# Side chains at an antibody interface with a GrpB family protein

A tyrosine on a loop of the target, a GrpB family protein, lay within reach of both chains of the starting antibody Fv. All structures and binding effects described here were predicted by computer, not measured in a laboratory.

Target: MRPIRLVDYDPAWPALFQSRSAAIATLLGHPADIHHIGSTSVPGLCAKPKLDIDAVLSSNEARINATEHLKKDGYVFHGDPYGADRWAFTKDEAPYGTRLYLCLSDNPAHRDRVLFRDYLCAHPEMAENYATLKRRLAEEANGDWDHYTGGKSDFVADILRRAFAALT

Starting Fv: VH: EVQLVQSGAEVKKPGESLKISCKGSGYKFTDYHIGWVRQMPGKGLEWMGIINLYDSLIRYSPSFQGQVTISADKSITTAYLQWSSLKASDTAMYYCARVNYELSLGAADLWGQGTLVTVSS VL: DIVMTQTPLSSPVTLGQPASISCRSSQSLKNVYGINALSWLQQRPGQPPRLLIYEASYRYSGVPDRFSGSGAGTDFTLKISRVEAEDVGVYYCMQGAMLPHTFGGGTKVEIK

Here is the predicted structure of the unmutated complex.
Amino acid sequence: MRPIRLVDYDPAWPALFQSRSAAIATLLGHPADIHHIGSTSVPGLCAKPKLDIDAVLSSNEARINATEHLKKDGYVFHGDPYGADRWAFTKDEAPYGTRLYLCLSDNPAHRDRVLFRDYLCAHPEMAENYATLKRRLAEEANGDWDHYTGGKSDFVADILRRAFAALT
Amino acid sequence: EVQLVQSGAEVKKPGESLKISCKGSGYKFTDYHIGWVRQMPGKGLEWMGIINLYDSLIRYSPSFQGQVTISADKSITTAYLQWSSLKASDTAMYYCARVNYELSLGAADLWGQGTLVTVSS
Amino acid sequence: DIVMTQTPLSSPVTLGQPASISCRSSQSLKNVYGINALSWLQQRPGQPPRLLIYEASYRYSGVPDRFSGSGAGTDFTLKISRVEAEDVGVYYCMQGAMLPHTFGGGTKVEIK
């Protein structure tokens, strides 16, 4: 099993996101809702040192067109690697690389990433619990994919359940 | 224990329908995708398609699009592969395989035992 | 679709001697994490495939250390340092970088 590397929260991440979001917004050539997602979007949470960003476009035509603009600006296109109608791009940049996903409105994977982020941002104690869990599972994994996946996914499912309940 | 168990061998005639199953146990079914793989007699492996069990989205390989139907019933942790009208050229071994893109990075780390489908007139 | 080309098609080997299998992809297998999404599968006679190597070079749980993987980008190699009788079978590379996933044509390892 490959090593799992986590870094402490970097207070520069929000500003880095704002700078990259502005550049992406210009580059896409279409209106988009751009979201900072993943662990780097939650203050105080340890994370892998990559910025995860979702951009929500209004039509598949706009998504296809934006794909060509991104490729011209040095983004590597990976298709929809998870079969989730979220089209993946990467760009190596200093100090942290960017993972950008294009999707359409009402994408379930996007919705869940936003709900997860928002819940953890509103509940710092749960963000601390998640950080502790990630570090413990990284230390305990030792080649046990099911142990690592199961422990993390149970927490994610619980957070999403809580987030959905808060909306009703 | 962690396993995928497939339904038993089938002997069918051309034009008949068929639905074969793949039951996952010992792990959280919706944490993974299930792919279907064909192996024609004496031939290699062919990826047929995959179902994302989180959002139920399905992706078929181009040569299988419209030829089969992939589905799942999450309540009994079972994925399905289905033909509406079998052809003799569908005679093959069919495997289901488990994939997780976050941890296994698209590798198929668990395989069913296979279901032999024989279609002859 | 990413085309995966394996060589050789057949690899007869004397017991205890090494075997080497090559896999070449039509485009880079580097995924969103910057990692080569290439795996190696073993299919023994009459059995389903099983995972040997993932991420080009990591052995899956329970796989003997005589199996090793290497390579990056478009060129990958599986090595068996000392072939044993139980290693007879067909070996496939598989890319997990893009949908649809694709396999190499297979390499038959047999004892001569």
């Amino acid at each position: 099993m490959r090593p799992i590397r986590l870094v402490d929260y970097d207070p520069a991440w929000p500003a880095l996101f704002q700078s990259r979001s502005a550049a992406i917004a210009t580059l896409l050539g279409h209106p988009a809702d751009i979201h900072h997602i993943g662990s780097t979007s939650v203050p105080g949470l340890c994370a892998k040192p990559k910025l995860d960003i979702d951009a929500v476009l209004s039509s598949n035509e706009a998504r296809i067109n934006a794909t060509e603009h991104l490729k011209k600006d040095g983004y590597v296109f990976h298709g929809d690697p998870y079969g989730a109608d979220r089209w993946a791009f990467t760009k190596d940049e200093a100090p942290y690389g960017t993972r950008l996903y294009l999707c359409l409105s009402d994408n379930p994977a996007h919705r869940d990433r936003v709900l997860f982020r928002d819940y953890l941002c509103a509940h710092p104690e749960m963000a601390e619990n998640y950080a502790t869990l990630k570090r413990r599972l990284a230390e305990e994994a030792n080649g046990d994919w099911d142990h690592y996946t199961g422990g993390k996914s149970d927490f994610v499912a619980d957070i999403l359940r809580r987030a959905f309940a808060a909306l009703t | 224990e962690v396993q995928l168990v497939q339904s038993g061998a089938e002997v069918k005639k051309p034009g008949e329908s068929l639905k074969i199953s793949c039951k996952g146990s010992g792990y959280k079914f919706t944490d993974y995708h299930i792919g279907w793989v064909r192996q024609m007699p004496g031939k290699g492996l062919e990826w047929m398609g995959i179902i994302n069990l989180y959002d139920s989205l399905i992706r078929y390989s181009p040569s299988f699009q419209g030829q089969v139907t992939i589905s799942a019933d999450k309540s009994i942790t079972t994925a399905y592969l289905q033909w509406s009208s079998l052809k003799a050229s569908d005679t093959a071994m069919y495997y289901c395989a488990r994939v997780n893109y976050e941890l296994s990075l698209g590798a198929a780390d668990l395989w069913g035992q296979g279901t032999l489908v024989t279609v002859s007139s | 679709d990413i085309v995966m080309t394996q060589t050789p098609l057949s690899s007869p080997v004397t017991l205890g001697q090494p075997a080497s299998i090559s896999c070449r992809s039509s485009q880079s297998l580097k995924n969103v994490y910057g990692i080569n999404a290439l795996s190696w599968l073993q299919q023994r006679p009459g059995q389903p495939p099983r995972l040997l190597i993932y991420e080009a070079s990591y052995r899956y749980s329970g796989v003997p250390d005589r199996f090793s993987g290497s390579g990056a980008g478009t060129d990958f190699t599986l090595k068996i340092s000392r072939v044993e009788a139980e290693d007879v079978g067909v070996y496939y590379c598989m890319q997990g970088a893009m949908l649809p996933h694709t396999f190499g044509g297979g390499t038959k390892v047999e004892i001569k």

Antibody residues are labelled heavy or light and numbered sequentially along each chain; unlabelled residues belong to the target. The baseline is the best design so far.

## Light Y33->D and light Y54->R

Light Y33, in CDR-L1, hydrogen-bonded to that tyrosine, Y82, and rested against R99. Light Y54, in the framework, touched W145 and hydrogen-bonded to the M1 backbone.

The mutant scored far above the start and became the baseline. Light D33 formed salt bridges with K48 and R99, while light R54 only grazed W145. Charge pairing probably helped, although neither mutation was tested alone.

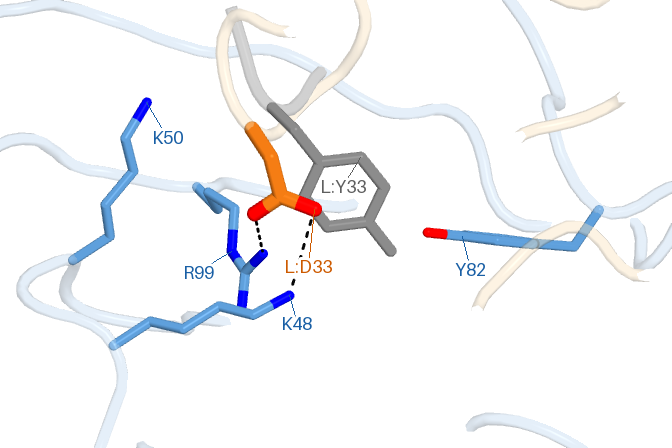
Light Y33->D, old side chain gray and new orange, with target K48, K50, Y82 and R99 in blue. In every panel, a dashed line is a polar contact in that particular model; the text follows the consensus of the predictions, so the two can differ.

## Heavy H33->N and light D33->F

Heavy H33, in CDR-H1, brushed Y82, and light D33 paired with K48 and R99.

These mutations were predicted to impair binding severely and were dropped. The complex could not be modelled reliably, so lost charge pairing is only a plausible explanation.

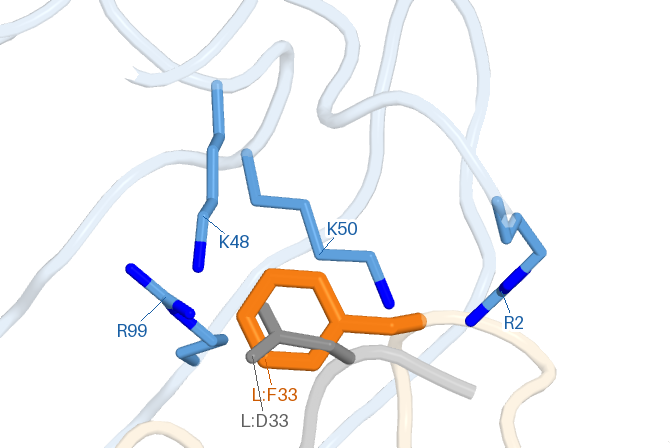
Light D33->F, superimposed on the baseline pose, near R2, K48, K50 and R99.

## Heavy N52->W and light G34->D

Heavy N52, in CDR-H2, scarcely reached Y82, and light G34 just grazed K50.

This mutant outperformed the baseline in silico and replaced it. In a shifted pose, light D34 formed salt bridges with R2 and K50, perhaps outweighing repulsion from nearby D92. Heavy W52 had no consistent partner, though its contribution was not isolated.

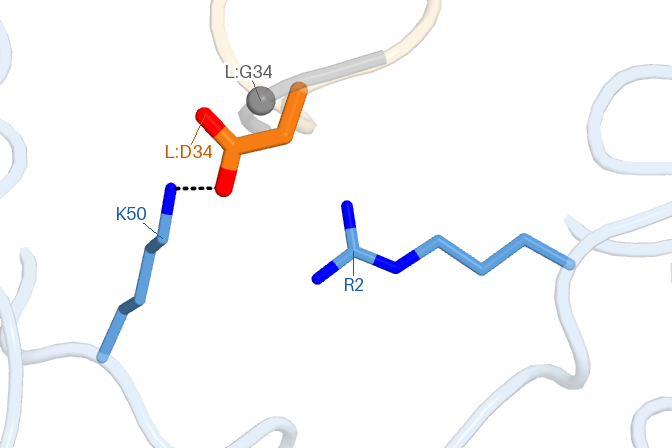
Light G34->D beside R2 and K50.

## Heavy Y101->E and heavy L105->R

In CDR-H3, heavy Y101 lay along T149, G150 and S153, its backbone hydrogen-bonded to D146. Heavy L105 covered W145 and D146.

The pair was computed to be unfavorable. Neither new residue kept a stable contact, suggesting that these charges were poor substitutes for packing against the helix.

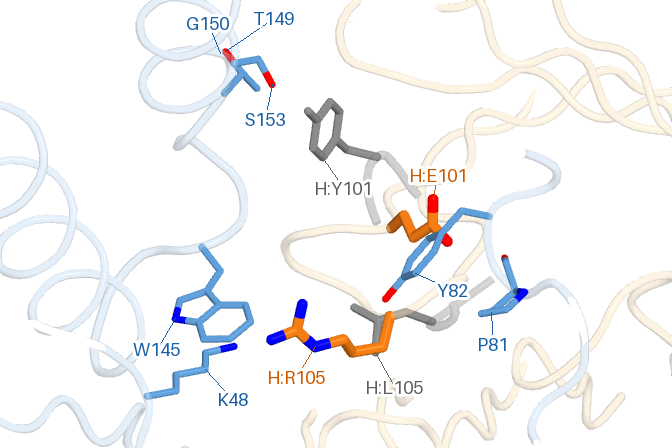
Heavy Y101->E and heavy L105->R with Y82, W145, T149, G150 and S153.

## Heavy N100->D

Heavy N100 rested against D146.

The mutant scored level with the baseline, which was retained. Heavy D100 skimmed W145, and the pose shifted: heavy Y101 lost helix contacts while heavy L103 gained A141 and W145. These changes may have cancelled.

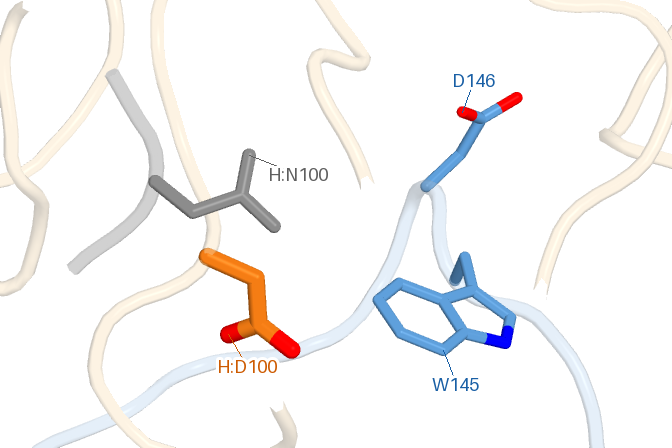
Heavy N100->D near W145 and D146.

## Heavy L105->R and light R54->L

Heavy L105 contacted W145 and D146; light R54 touched M1 and formed a salt bridge with D144.

The combination underperformed in silico. The pose moved, and light L54 met W145 but could not preserve the bridge. Heavy R105 landed near R2 and K48, where repulsion may have added a cost.

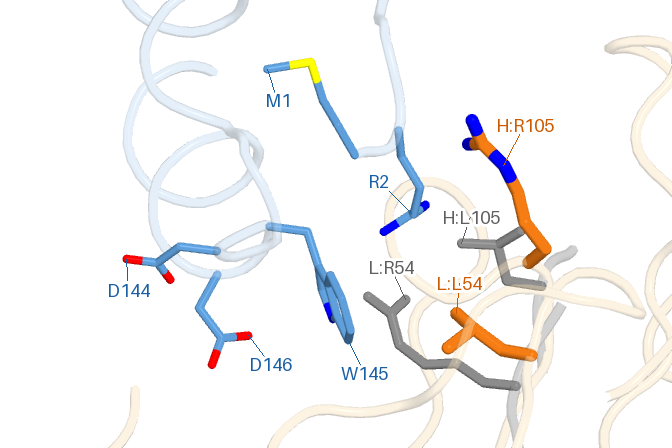
Heavy L105->R and light R54->L with M1, R2, D144, W145 and D146.

## Heavy Y54->F and light Y58->M

Heavy Y54 grazed A157. Light Y58, in CDR-L2, leaned on M1 and hydrogen-bonded to the M1 and R2 backbones.

Predicted binding was essentially unchanged, and the baseline stayed. Heavy F54 had no lasting contact and light M58 merely brushed G143, so both tyrosine hydroxyls appeared dispensable.

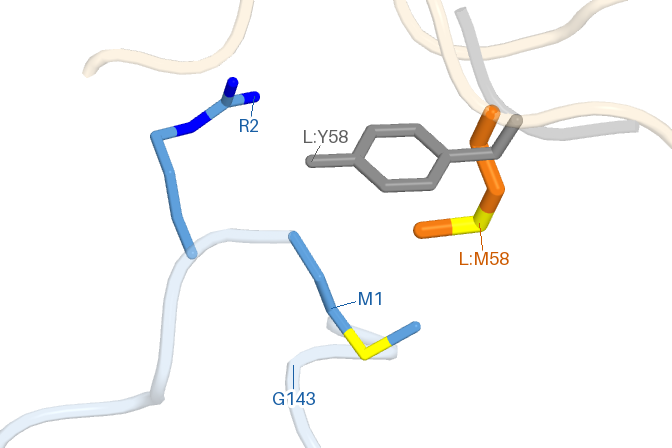
Light Y58->M near M1, R2 and G143.

## Heavy L105->R and light Y58->W

Heavy L105 sat against W145 and D146, while light Y58 held the target's N-terminus.

This mutant scored below the baseline. Heavy R105 hydrogen-bonded to T149 and light W58 lay against G143 and D144, but heavy Y101 lost helix contacts. Every mutant carrying heavy R105 underperformed, casting suspicion on the arginine without isolating it.

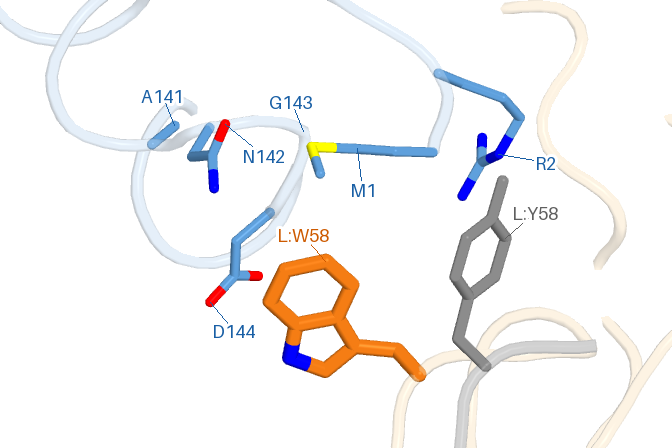
Light Y58->W with M1, R2, G143 and D144.

## Heavy R59->E

Heavy R59, in CDR-H2, formed a salt bridge with D85 and hydrogen-bonded to the G83 backbone.

Reversing its charge was predicted to impair binding. Heavy E59 found no stable partner, probably because glutamate could neither pair with aspartate nor donate that hydrogen bond.

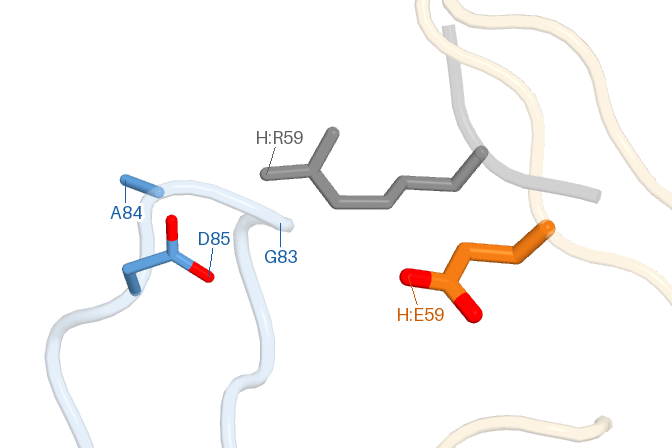
Heavy R59->E beside G83, A84 and D85.

## Light R54->Y and light Y58->R

Light R54 paired with D144, and light Y58 hydrogen-bonded to the N-terminal backbone. Both touched M1.

Together, the mutations were computed to be unfavorable. Light Y54 made no persistent contact, while light R58 pressed against M1 and positively charged R2. The lost bridge, the repulsion or both could have been responsible.

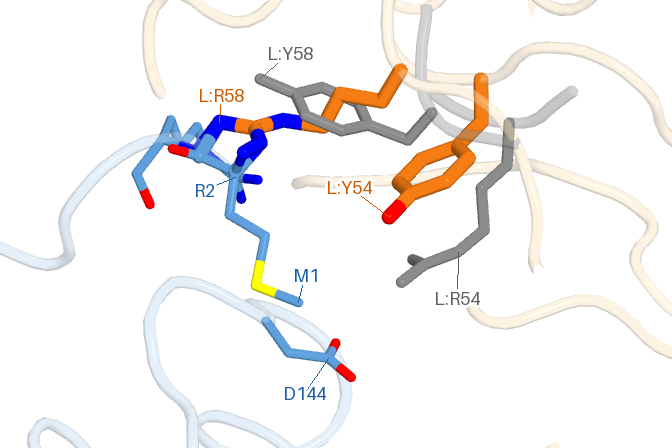
Light R54->Y and light Y58->R with M1, R2 and D144.

## Heavy Y101->F and light D34->S

Heavy Y101 lined the helical surface from D146 to S153. Light D34 paired with R2 and K50, close to D92.

The mutant matched the baseline in silico and was not adopted. Heavy F101 kept the same contacts without a hydroxyl. Light S34 hydrogen-bonded to K50, and relief from D92 repulsion may have offset the lost salt bridges.

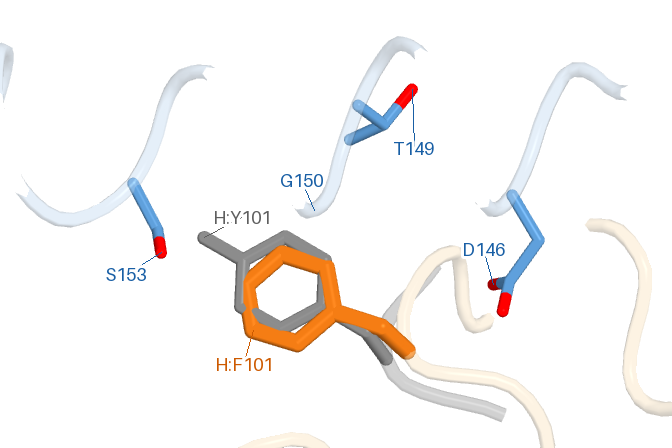
Heavy Y101->F with D146, T149, G150 and S153.

## Light Y58->L

Light Y58 touched M1 and hydrogen-bonded to the backbone there and at R2.

Leucine was computed to be about neutral, leaving the baseline in place. Light L58 kept the M1 packing alone, again suggesting that those hydrogen bonds added little.

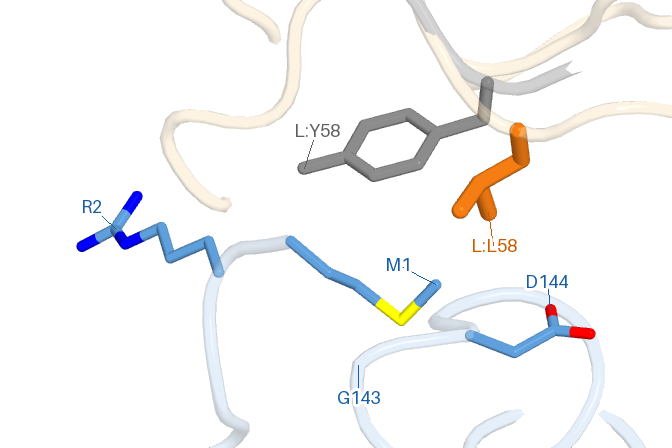
Light Y58->L near M1, R2, G143 and D144.

## Heavy R59->Q and light E55->M

Heavy R59 engaged G83 and D85, whereas light E55 hardly reached M1.

The pair scored below the baseline. The pose shifted, light M55 met W145, and heavy Q59 only rested on G83. As with glutamate at that position, losing the D85 bridge was a likely cost.

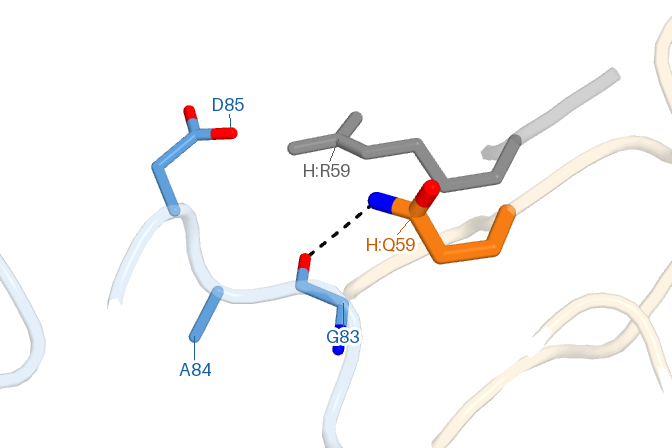
Heavy R59->Q beside G83, A84 and D85.

## Heavy D55->Y

Heavy D55, in CDR-H2, had no regular target partner.

Tyrosine was predicted to improve binding, and this mutant became the baseline. Heavy Y55 settled against helical P108, A109 and D112, hydrogen-bonding to D112. Heavy H33 and heavy W52 gained loop contacts, although heavy Y101 lost contacts with D146 and T149. A neutral ring with a donor hydroxyl probably suited this partly nonpolar, partly acidic patch better than a carboxylate.

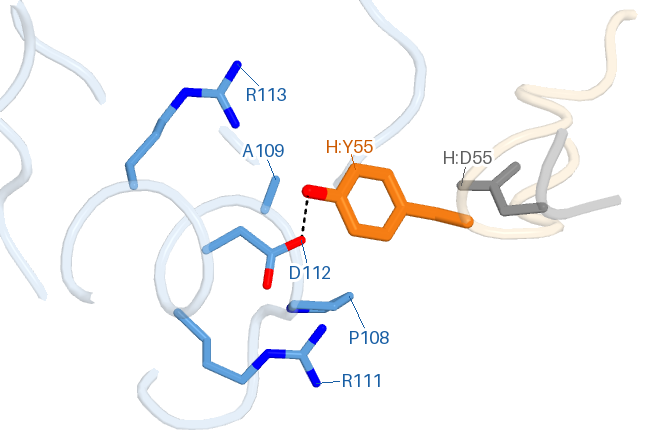
Heavy D55->Y with P108, A109, R111, D112 and R113.

## Heavy Y55->T and heavy N100->H

Heavy Y55 covered P108, A109 and D112; heavy N100 lightly touched W145, D146 and T149.

In silico, the mutant underperformed by a wide margin. Heavy T55 only skimmed G83, heavy H100 had no stable contact, and contacts with Y82, A84 and S153 were lost elsewhere. Removing the ring plausibly hurt, but the histidine may have contributed.

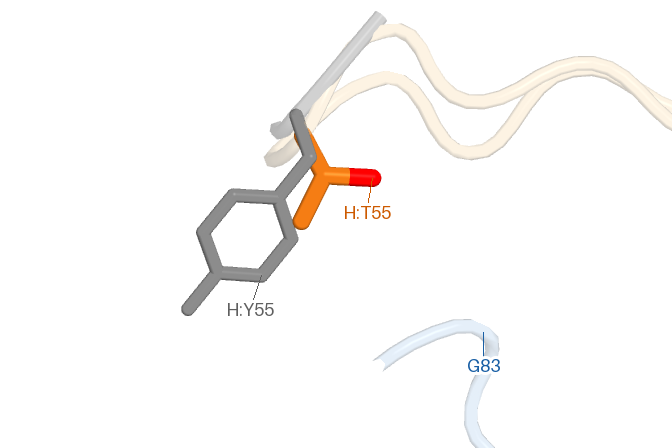
Heavy Y55->T near G83, with the baseline binder superimposed on the mutant's pose.

## The best design

The heavy D55->Y mutant was best overall and scored far above the start, with a confidently predicted interface. It also carried heavy N52->W, light Y33->D, light G34->D and light Y54->R.

Final Fv: VH: EVQLVQSGAEVKKPGESLKISCKGSGYKFTDYHIGWVRQMPGKGLEWMGIIWLYYSLIRYSPSFQGQVTISADKSITTAYLQWSSLKASDTAMYYCARVNYELSLGAADLWGQGTLVTVSS VL: DIVMTQTPLSSPVTLGQPASISCRSSQSLKNVDDINALSWLQQRPGQPPRLLIREASYRYSGVPDRFSGSGAGTDFTLKISRVEAEDVGVYYCMQGAMLPHTFGGGTKVEIK

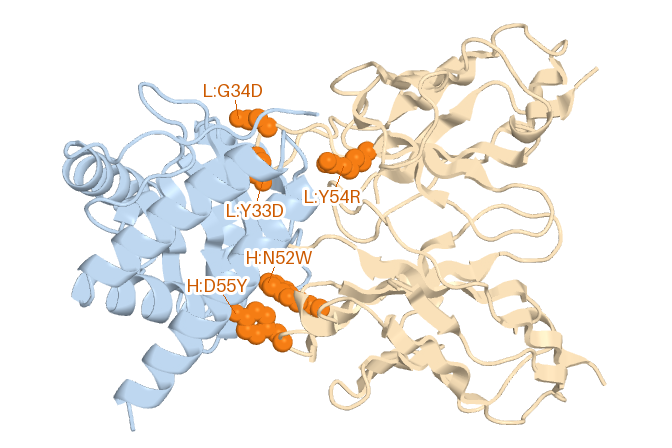
The final complex, target pale blue and binder pale orange, with side chains that differ from the start as orange spheres.

## What the target wanted

The predictions favored matching charge patch by patch. Aspartate at light 33 faced basic K48 and R99, while arginine at heavy 59 faced acidic D80 and D85. They also favored tyrosine at heavy 55, offering both packing and a hydrogen bond to the helix bearing D112. Single mutations supported the two heavy positions; the evidence for light D33 came from pairs.

Around these anchors, heavy H33 and heavy W52 engaged Y82, and light 34 tolerated aspartate or serine beside K50. Light 58 accepted leucine or methionine, and heavy 101 accepted phenylalanine.

The predictions disfavored glutamate at heavy 59. With the uncertainty of paired mutations, they also argued against glutamine there, an aromatic ring at light 33, threonine at heavy 55, arginine at heavy 105 or light 58, and replacing light R54.